The starting design was a 63-residue minibinder that laid two helices against a transcriptional regulator from Brevundimonas.

Target sequence: MVLVACSFIDGQLAAALRAKLLDVPAVEKLLEGFNAPLGTFSARIAIARAVGVISAVEHAECERLRKVRNEFAHRVHCSFDDEKIEAICRELAFSAKPYVKADGEAVHVSSRGALSTAATALMLRLANRAHYASKHRIADREWEY

Starting binder: MPPDQLREFEELFAILEAFLRDAEREIVNSSDSDERRFLRRDFQAVERQLQRLRRRFRRRAEE

Backbone model:
């Protein structure tokens, strides 16, 4: 699940960056290919925030998903019961939130529930981001000095 | 609208829809019935948003 979400988001960040940055060959050299400086998920998250194709909240959420993915990728025995995973999932911005019922009892949202809902919400937000980024592409200009 | 651009958007929505179905499947096994009911409602709202987005892209493609 989290690997699929991160792979999708990684591709959509590249698409949004292509739509935002100048339409020049240098952009493709940055994003794709062997040794591309912006070819990794981590680099794409950072530059997407820097050029404003994602918000501060979206940036932090991307980083949370990347950290969860890395935990599952690096640890042979990683589960949603892990303390580190639970800590990250408690801070997810786009997850379904605990709700207090009329009788004062809170509805609990598990780490798996929080991650599933947050990942889905972020993927939906970014699916159309390249379209909106293209409407505000960086202006190409001649520099006098 | 170019046919390859429409194909790309339809592939995107297929990926999103498949992911949504997998996410729903993962929460059906929660031991907390209140959590299951709450998250199911949340996913129904997300699916409606997904279908609205899909209709917008298709309308744009007809222009």
């Amino acid at each position: 699940m989290v690997l699929v979400a991160c792979s999708f988001i990684d591709g959509q960040l590249a698409a949004a960056l292509r739509a935002k940055l100048l339409d020049v060959p240098a952009v493709e050299k940055l994003l794709e290919g062997f040794n591309a400086p912006l070819g990794t998920f981590s680099a794409r998250i950072a530059i997407a925030r820097a050029v404003g194709v994602i918000s501060a909240v979206e940036h932090a959420e991307c980083e949370r998903l990347r950290k969860v993915r890395n935990e599952f990728a690096h640890r042979v025995h990683c589960s949603f019961d892990d303390e580190k995973i639970e800590a990250i999932c408690r801070e997810l911005a786009f997850s379904a939130k605990p709700y207090v019922k009329a009788d004062g009892e809170a509805v609990h949202v598990s780490s798996r529930g929080a991650l599933s809902t947050a990942a889905t919400a972020l993927m939906l937000r970014l699916a159309n981001r390249a379209h909106y980024a293209s409407k505000h592409r960086i202006a190409d200009r001649e520099w006098e000095y | 609208m170019p046919p390859d651009q429409l194909r790309e958007f339809e592939e995107l929505f297929a990926i999103l829809e498949a992911f949504l179905r997998d996410a729903e499947r993962e929460i059906v096994n929660s031991s907390d019935s209140d959590e299951r009911r709450f998250l199911r409602r949340d996913f129904q709202a997300v699916e409606r948003q997904l279908q609205r987005l899909r209709r917008r892209f298709r309308r744009r493609a007809e222009e």

On the binder's first helix, Leu12, Ile15, Leu16 and Phe19 covered a largely hydrophobic target patch around Phe8 and Met123, and Glu26 formed a salt bridge with target Arg112. The second helix ran from a target loop near Val107 along the target helix bearing Thr117, Thr120 and Leu124.

All structures and binding effects here were computed, and only experiments could confirm them. Each mutant was built on the best binder so far, called the template, and compared with it.

In this model, Phe19→Ser + Phe38→Ser appeared to leave the binder worse at binding. Phe19 had nestled among target Met1, Val4, Ala5, Ala119, Thr120 and Met123, while Phe38 had lain against the loop. With small, polar serines replacing both rings, the binder could not be placed reliably, probably because too much nonpolar contact was gone.

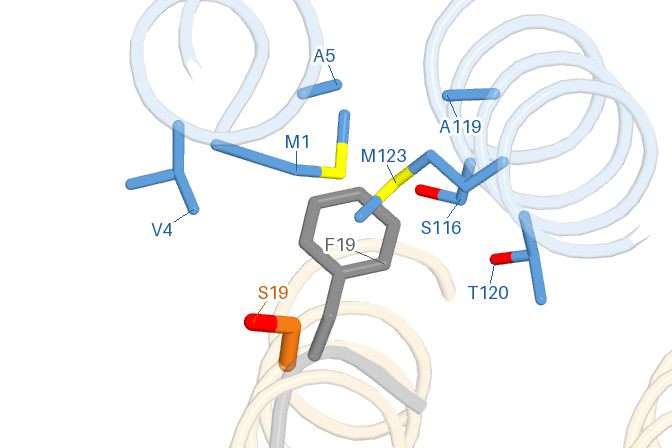
Phe19→Ser laid onto the earlier pose near target Met1, Val4 and Met123, with the old side chain gray, the new one orange and target residues blue. Only one of the repeated predictions is pictured each time, with dashes for its possible hydrogen bonds; some don't hold up in repeat predictions, and the text doesn't count them.

Leu12→Thr + Ile15→Met was predicted to improve binding greatly. Both positions still touched target Phe8, though the smaller threonine no longer reached target Gln12, and binder Phe57 lost target Asn128. Flexible methionine may have fitted the ring better, but the contacts did not explain so large a gain. The pair became part of the template.

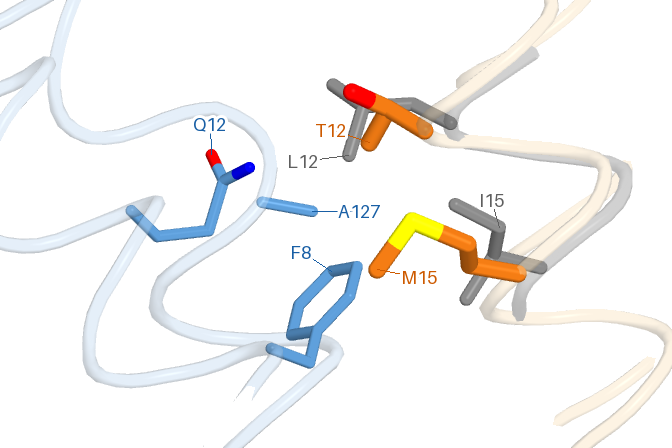
Leu12→Thr + Ile15→Met beside target Phe8, Gln12 and Ala127.

With Thr12→Arg + Phe19→Tyr introduced, the model showed looser binding. Arginine traded target Phe8 for a hydrogen bond to target Gln12. Tyrosine kept much of the old ring's packing but lost target Ala119 and Thr120, perhaps because its hydroxyl suited the greasy pocket poorly. Either substitution could have been responsible.

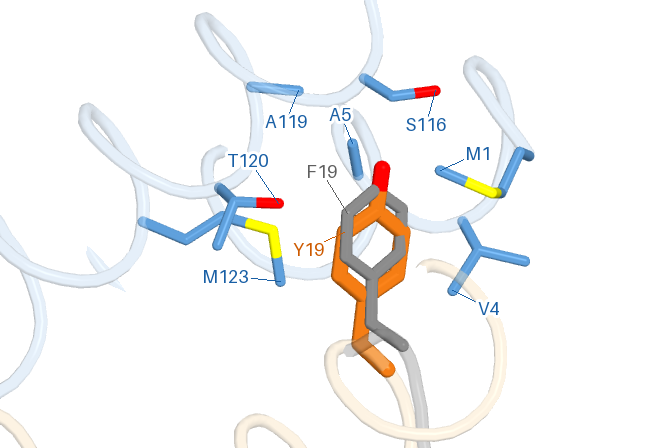
Phe19→Tyr among target Met1, Val4, Ala5 and Met123.

Leu20→Glu + Glu35→Leu left a much weaker predicted binder, with no dependable pose. Leu20 had rested on target Thr120, and Glu35 had hydrogen-bonded to both the backbone and side chain of target Ser110. The pair put a charge at a nonpolar contact and removed the group that made those bonds.

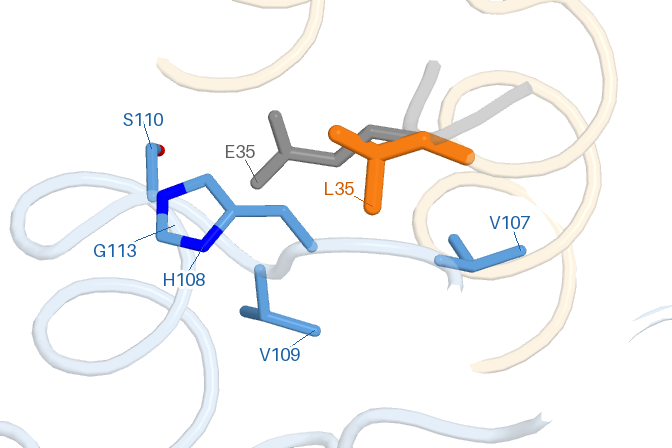
Glu35→Leu near target Val109 and Ser110.

Glu35→Arg + Arg60→His appeared to make the binder far worse at binding in the model, again leaving its placement uncertain. Arginine donates hydrogen bonds rather than accepting them, so it probably could not replace glutamate at target Ser110. The shorter histidine may also have forfeited Arg60's contact with target His131.

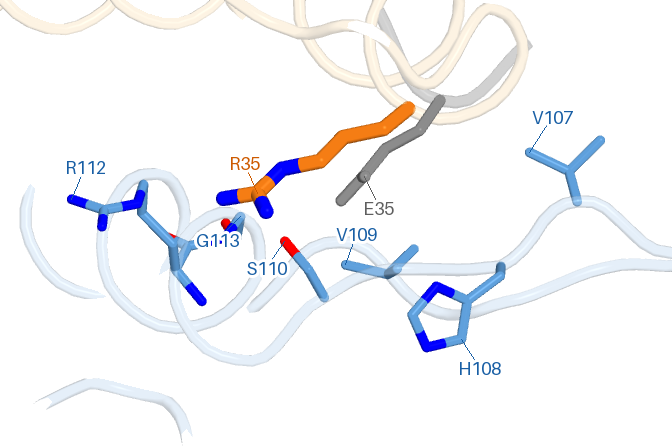
Glu35→Arg laid onto the earlier pose near target Val109, Ser110 and Arg112.

Leu16→Met + Leu50→Ala sharply weakened predicted binding, and no convincing complex emerged. Leu16 had touched target Phe8 and Met123, and Leu50 target Leu124. Both replacements were nonpolar, but losing a branch at one site and bulk at the other may have undermined the packing.

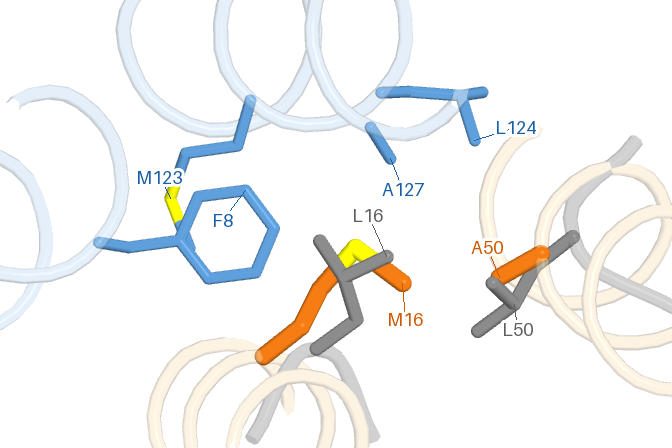
Leu16→Met + Leu50→Ala near target Phe8, Met123 and Leu124.

Introducing Leu20→Glu + Leu39→Ile gave looser binding in the model. Glutamate still reached target Thr120, position 39 moved from target Gly113 to Thr117, and binder Ile27 picked up target Arg112 and Ser116. Since Glu20 was compatible with a defined pose here, the earlier collapse of Leu20→Glu + Glu35→Leu probably owed something to position 35.

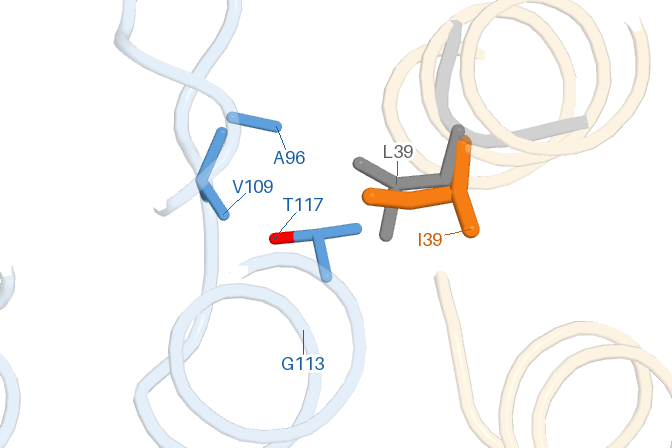
Leu39→Ile near target Gly113 and Thr117.

Leu16→Asn left the design a far weaker binder by prediction, without a trustworthy pose. Asparagine is close to leucine in size, but its amide needs hydrogen-bond partners, which the side chains of target Phe8 and Met123 hardly offer. This lone substitution suggested that the site needed hydrophobic character.

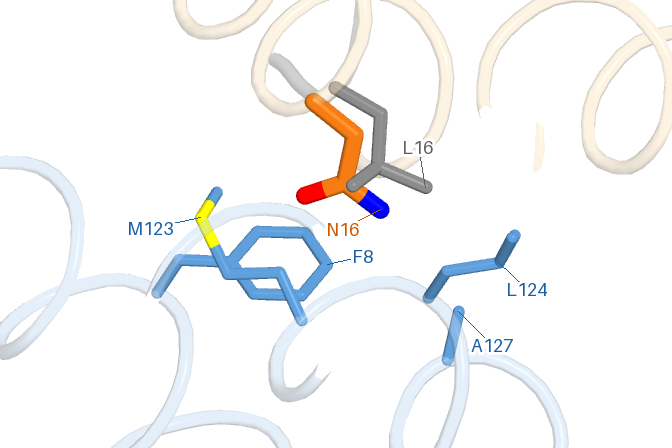
Leu16→Asn laid onto the earlier pose near target Phe8, Met123 and Leu124.

In this model, Ala23→Ile + Val46→His appeared to leave the binder better at binding. Alanine had made no lasting contact, whereas isoleucine reached target Ser116, Thr117 and Thr120. Histidine kept valine's contact with target Thr120, added Ala121 and Leu124, and hydrogen-bonded to the Thr117 backbone. Binder Asp42 also gained target Thr117, while Met15 moved from target Phe8 to Val4. The larger side chains seemed to fill unused space, and both were carried forward.

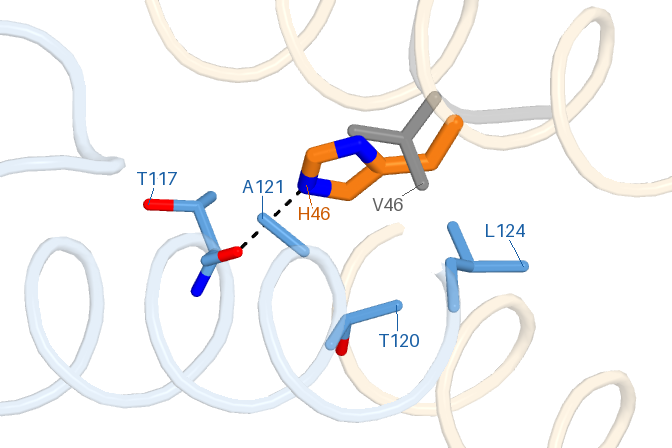
Val46→His against target Thr117, Thr120, Ala121 and Leu124.

Phe38→Tyr + Leu39→Val was predicted to weaken binding greatly. Tyrosine kept the ring's loop contacts and added a hydrogen bond to the backbone of target Lys97. The shorter valine, however, left target Gly113 and only grazed Thr117, and contacts along the binder's first helix rearranged. The new bond evidently did not rescue the pair.

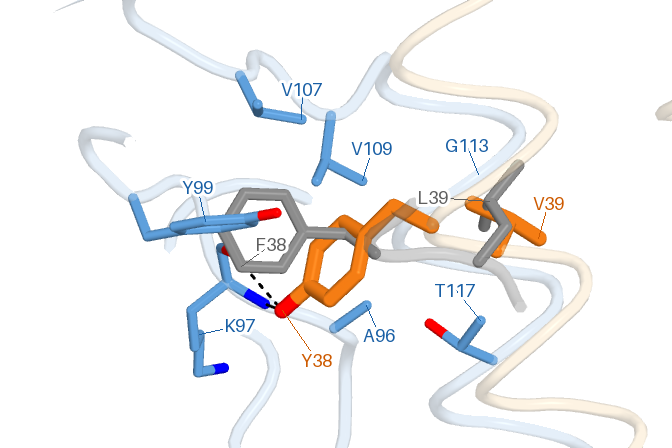
Phe38→Tyr + Leu39→Val near target Lys97, Tyr99, Gly113 and Thr117.

When Leu20→Arg + Asp42→Gln was introduced, modelled binding became much looser. Asp42 had hydrogen-bonded to target Thr117 and the Ala96 backbone, but the longer, neutral glutamine merely brushed them. Arginine lost leucine's faint contact with target Thr120, and the whole binder shifted. The lost bonds were a plausible cause, though not an isolated one.

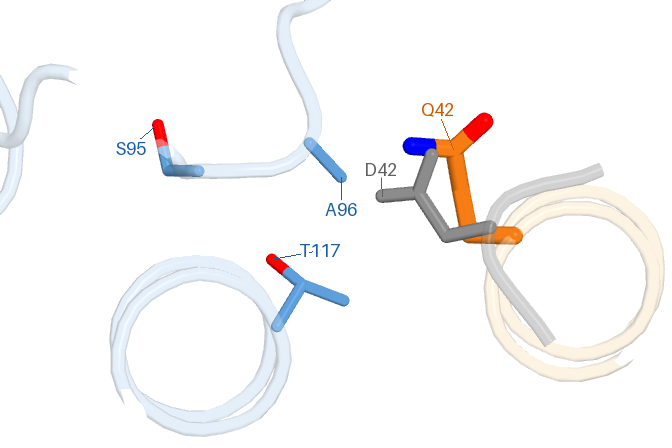
Asp42→Gln beside target Ser95, Ala96 and Thr117.

Leu16→Ile left a much stronger predicted binder. Both side chains touched target Met123 and Leu124, so the visible gains lay nearby: binder Met15 reached target Phe8 and Met123, and Phe19 reached target Ala119. Some contacts were lost, including a hydrogen bond from Glu35 to the target Ser110 side chain. Moving the branch closer to the backbone may have reseated the helix while keeping the site hydrophobic. Ile16 joined the template.

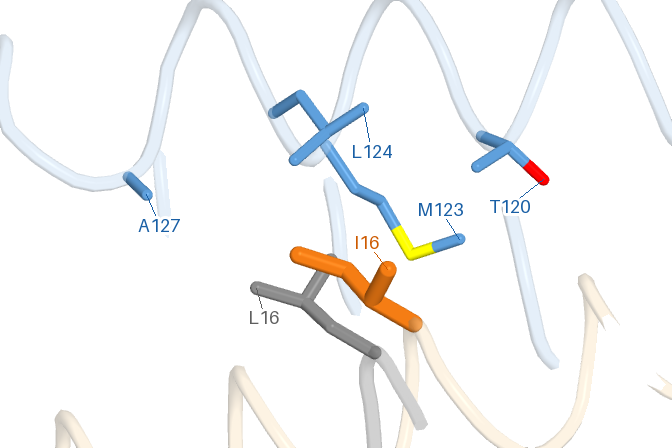
Leu16→Ile against target Met123 and Leu124.

In the model, Phe38→Ala appeared to leave the binder about as good at binding as before. Alanine kept target Tyr99 but lost Val100 and Val107. The ring thus seemed dispensable in this template, which hinted that position 19 had mattered more in the double serine mutant. The template kept Phe38.

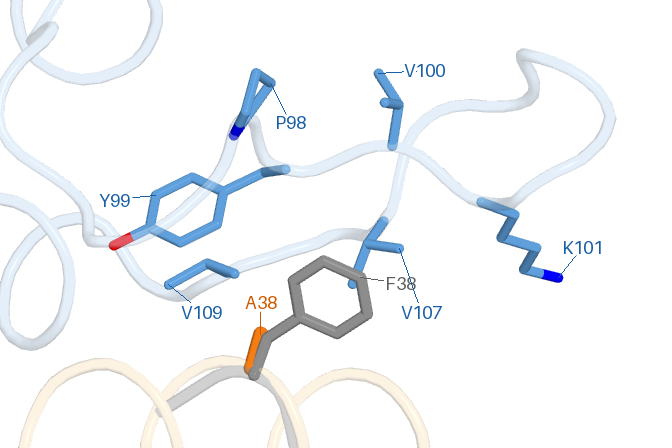
Phe38→Ala near target Tyr99, Val100 and Val107.

Glu11→Phe + Asp34→Glu weakened predicted binding. Phenylalanine turned a glancing contact with target Phe8 into real packing, but Glu34 gave up aspartate's salt bridge to target Lys101 and its contact with Val107, resting on Tyr99 instead. Other loop contacts disappeared too, suggesting that length mattered here as well as charge.

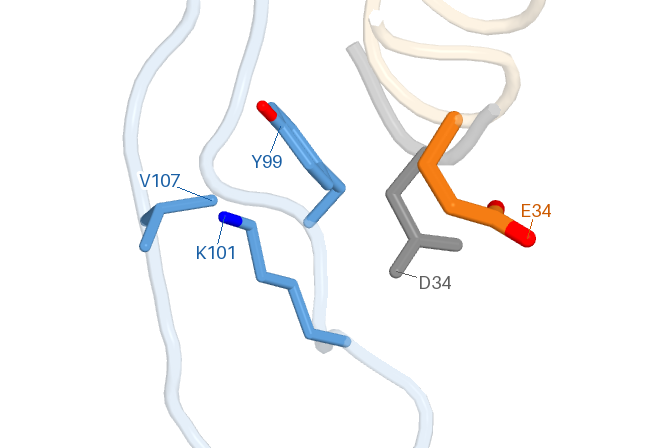
Asp34→Glu near target Tyr99, Lys101 and Val107.

Introducing Leu6→Ile + Phe38→Ala held modelled binding roughly steady. Position 6 made no lasting target contact with either side chain, and Ala38 again touched only target Tyr99. Binder Arg56 lost its hydrogen bond to target Tyr132 at no clear cost. Neither substitution was kept.

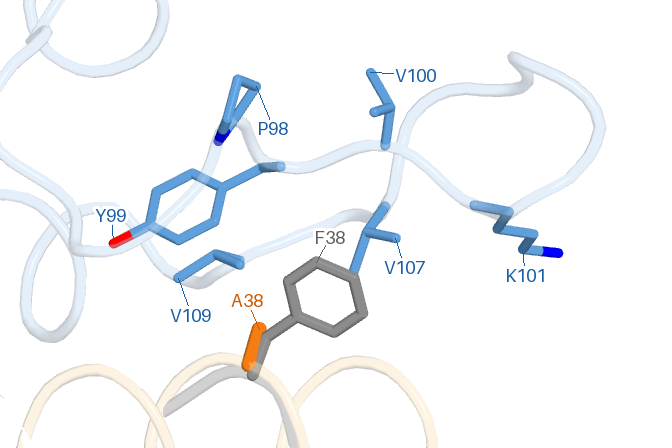
Phe38→Ala beside target Tyr99, Val100 and Val107.

Leu20→Ile left the design a weaker predicted binder. Both residues only skimmed target Thr120, and binder Phe19 even regained target Val4, so the contacts did not account for the loss. Isoleucine may have fitted less well within the binder itself.

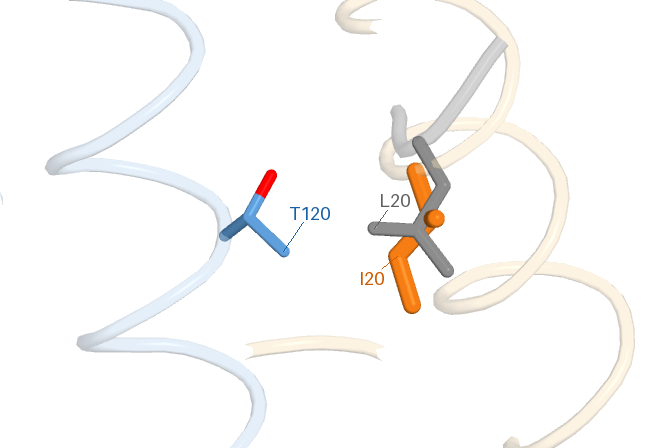
Leu20→Ile beside target Thr120.

The best design overall carried Leu12→Thr + Ile15→Met + Leu16→Ile + Ala23→Ile + Val46→His. It was predicted to bind far better than the start, with a confidently modelled interface.

Final binder: MPPDQLREFEETFAMIEAFLRDIEREIVNSSDSDERRFLRRDFQAHERQLQRLRRRFRRRAEE

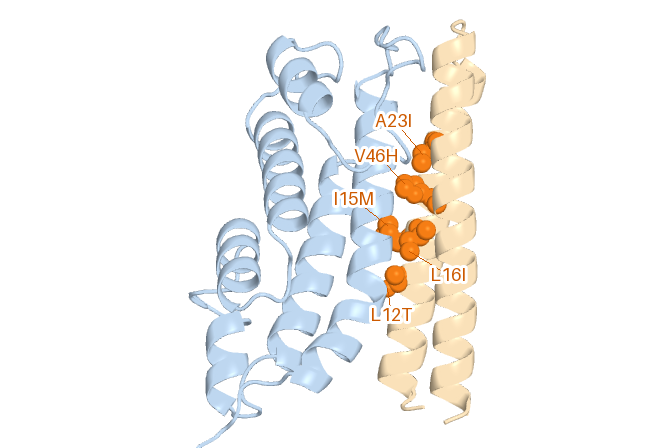
The final complex, with the target pale blue, the binder pale orange and the side chains that differ from the start as orange spheres.

For this target, the predictions favored a closely fitted, mostly nonpolar face over target Phe8, Met123 and Leu124, formed by binder Thr12, Met15, Ile16 and Phe19. Position 16 gave the clearest lesson, with isoleucine beating leucine and polar asparagine faring badly. Around target Thr117, the predictions favored Ile23 together with His46, which both packed and hydrogen-bonded.

The polar contacts came largely from the binder's acidic residues: Glu26 at target Arg112, Asp34 at Lys101, Glu35 at the Ser110 backbone and Asp42 at Ala96 and Thr117. Every mutant that altered one of the last three lost ground, although always alongside another substitution. The predictions also favored keeping leucine at binder positions 20 and 39 and avoiding polar groups at 16 and probably 19, while position 38 could be as small as alanine.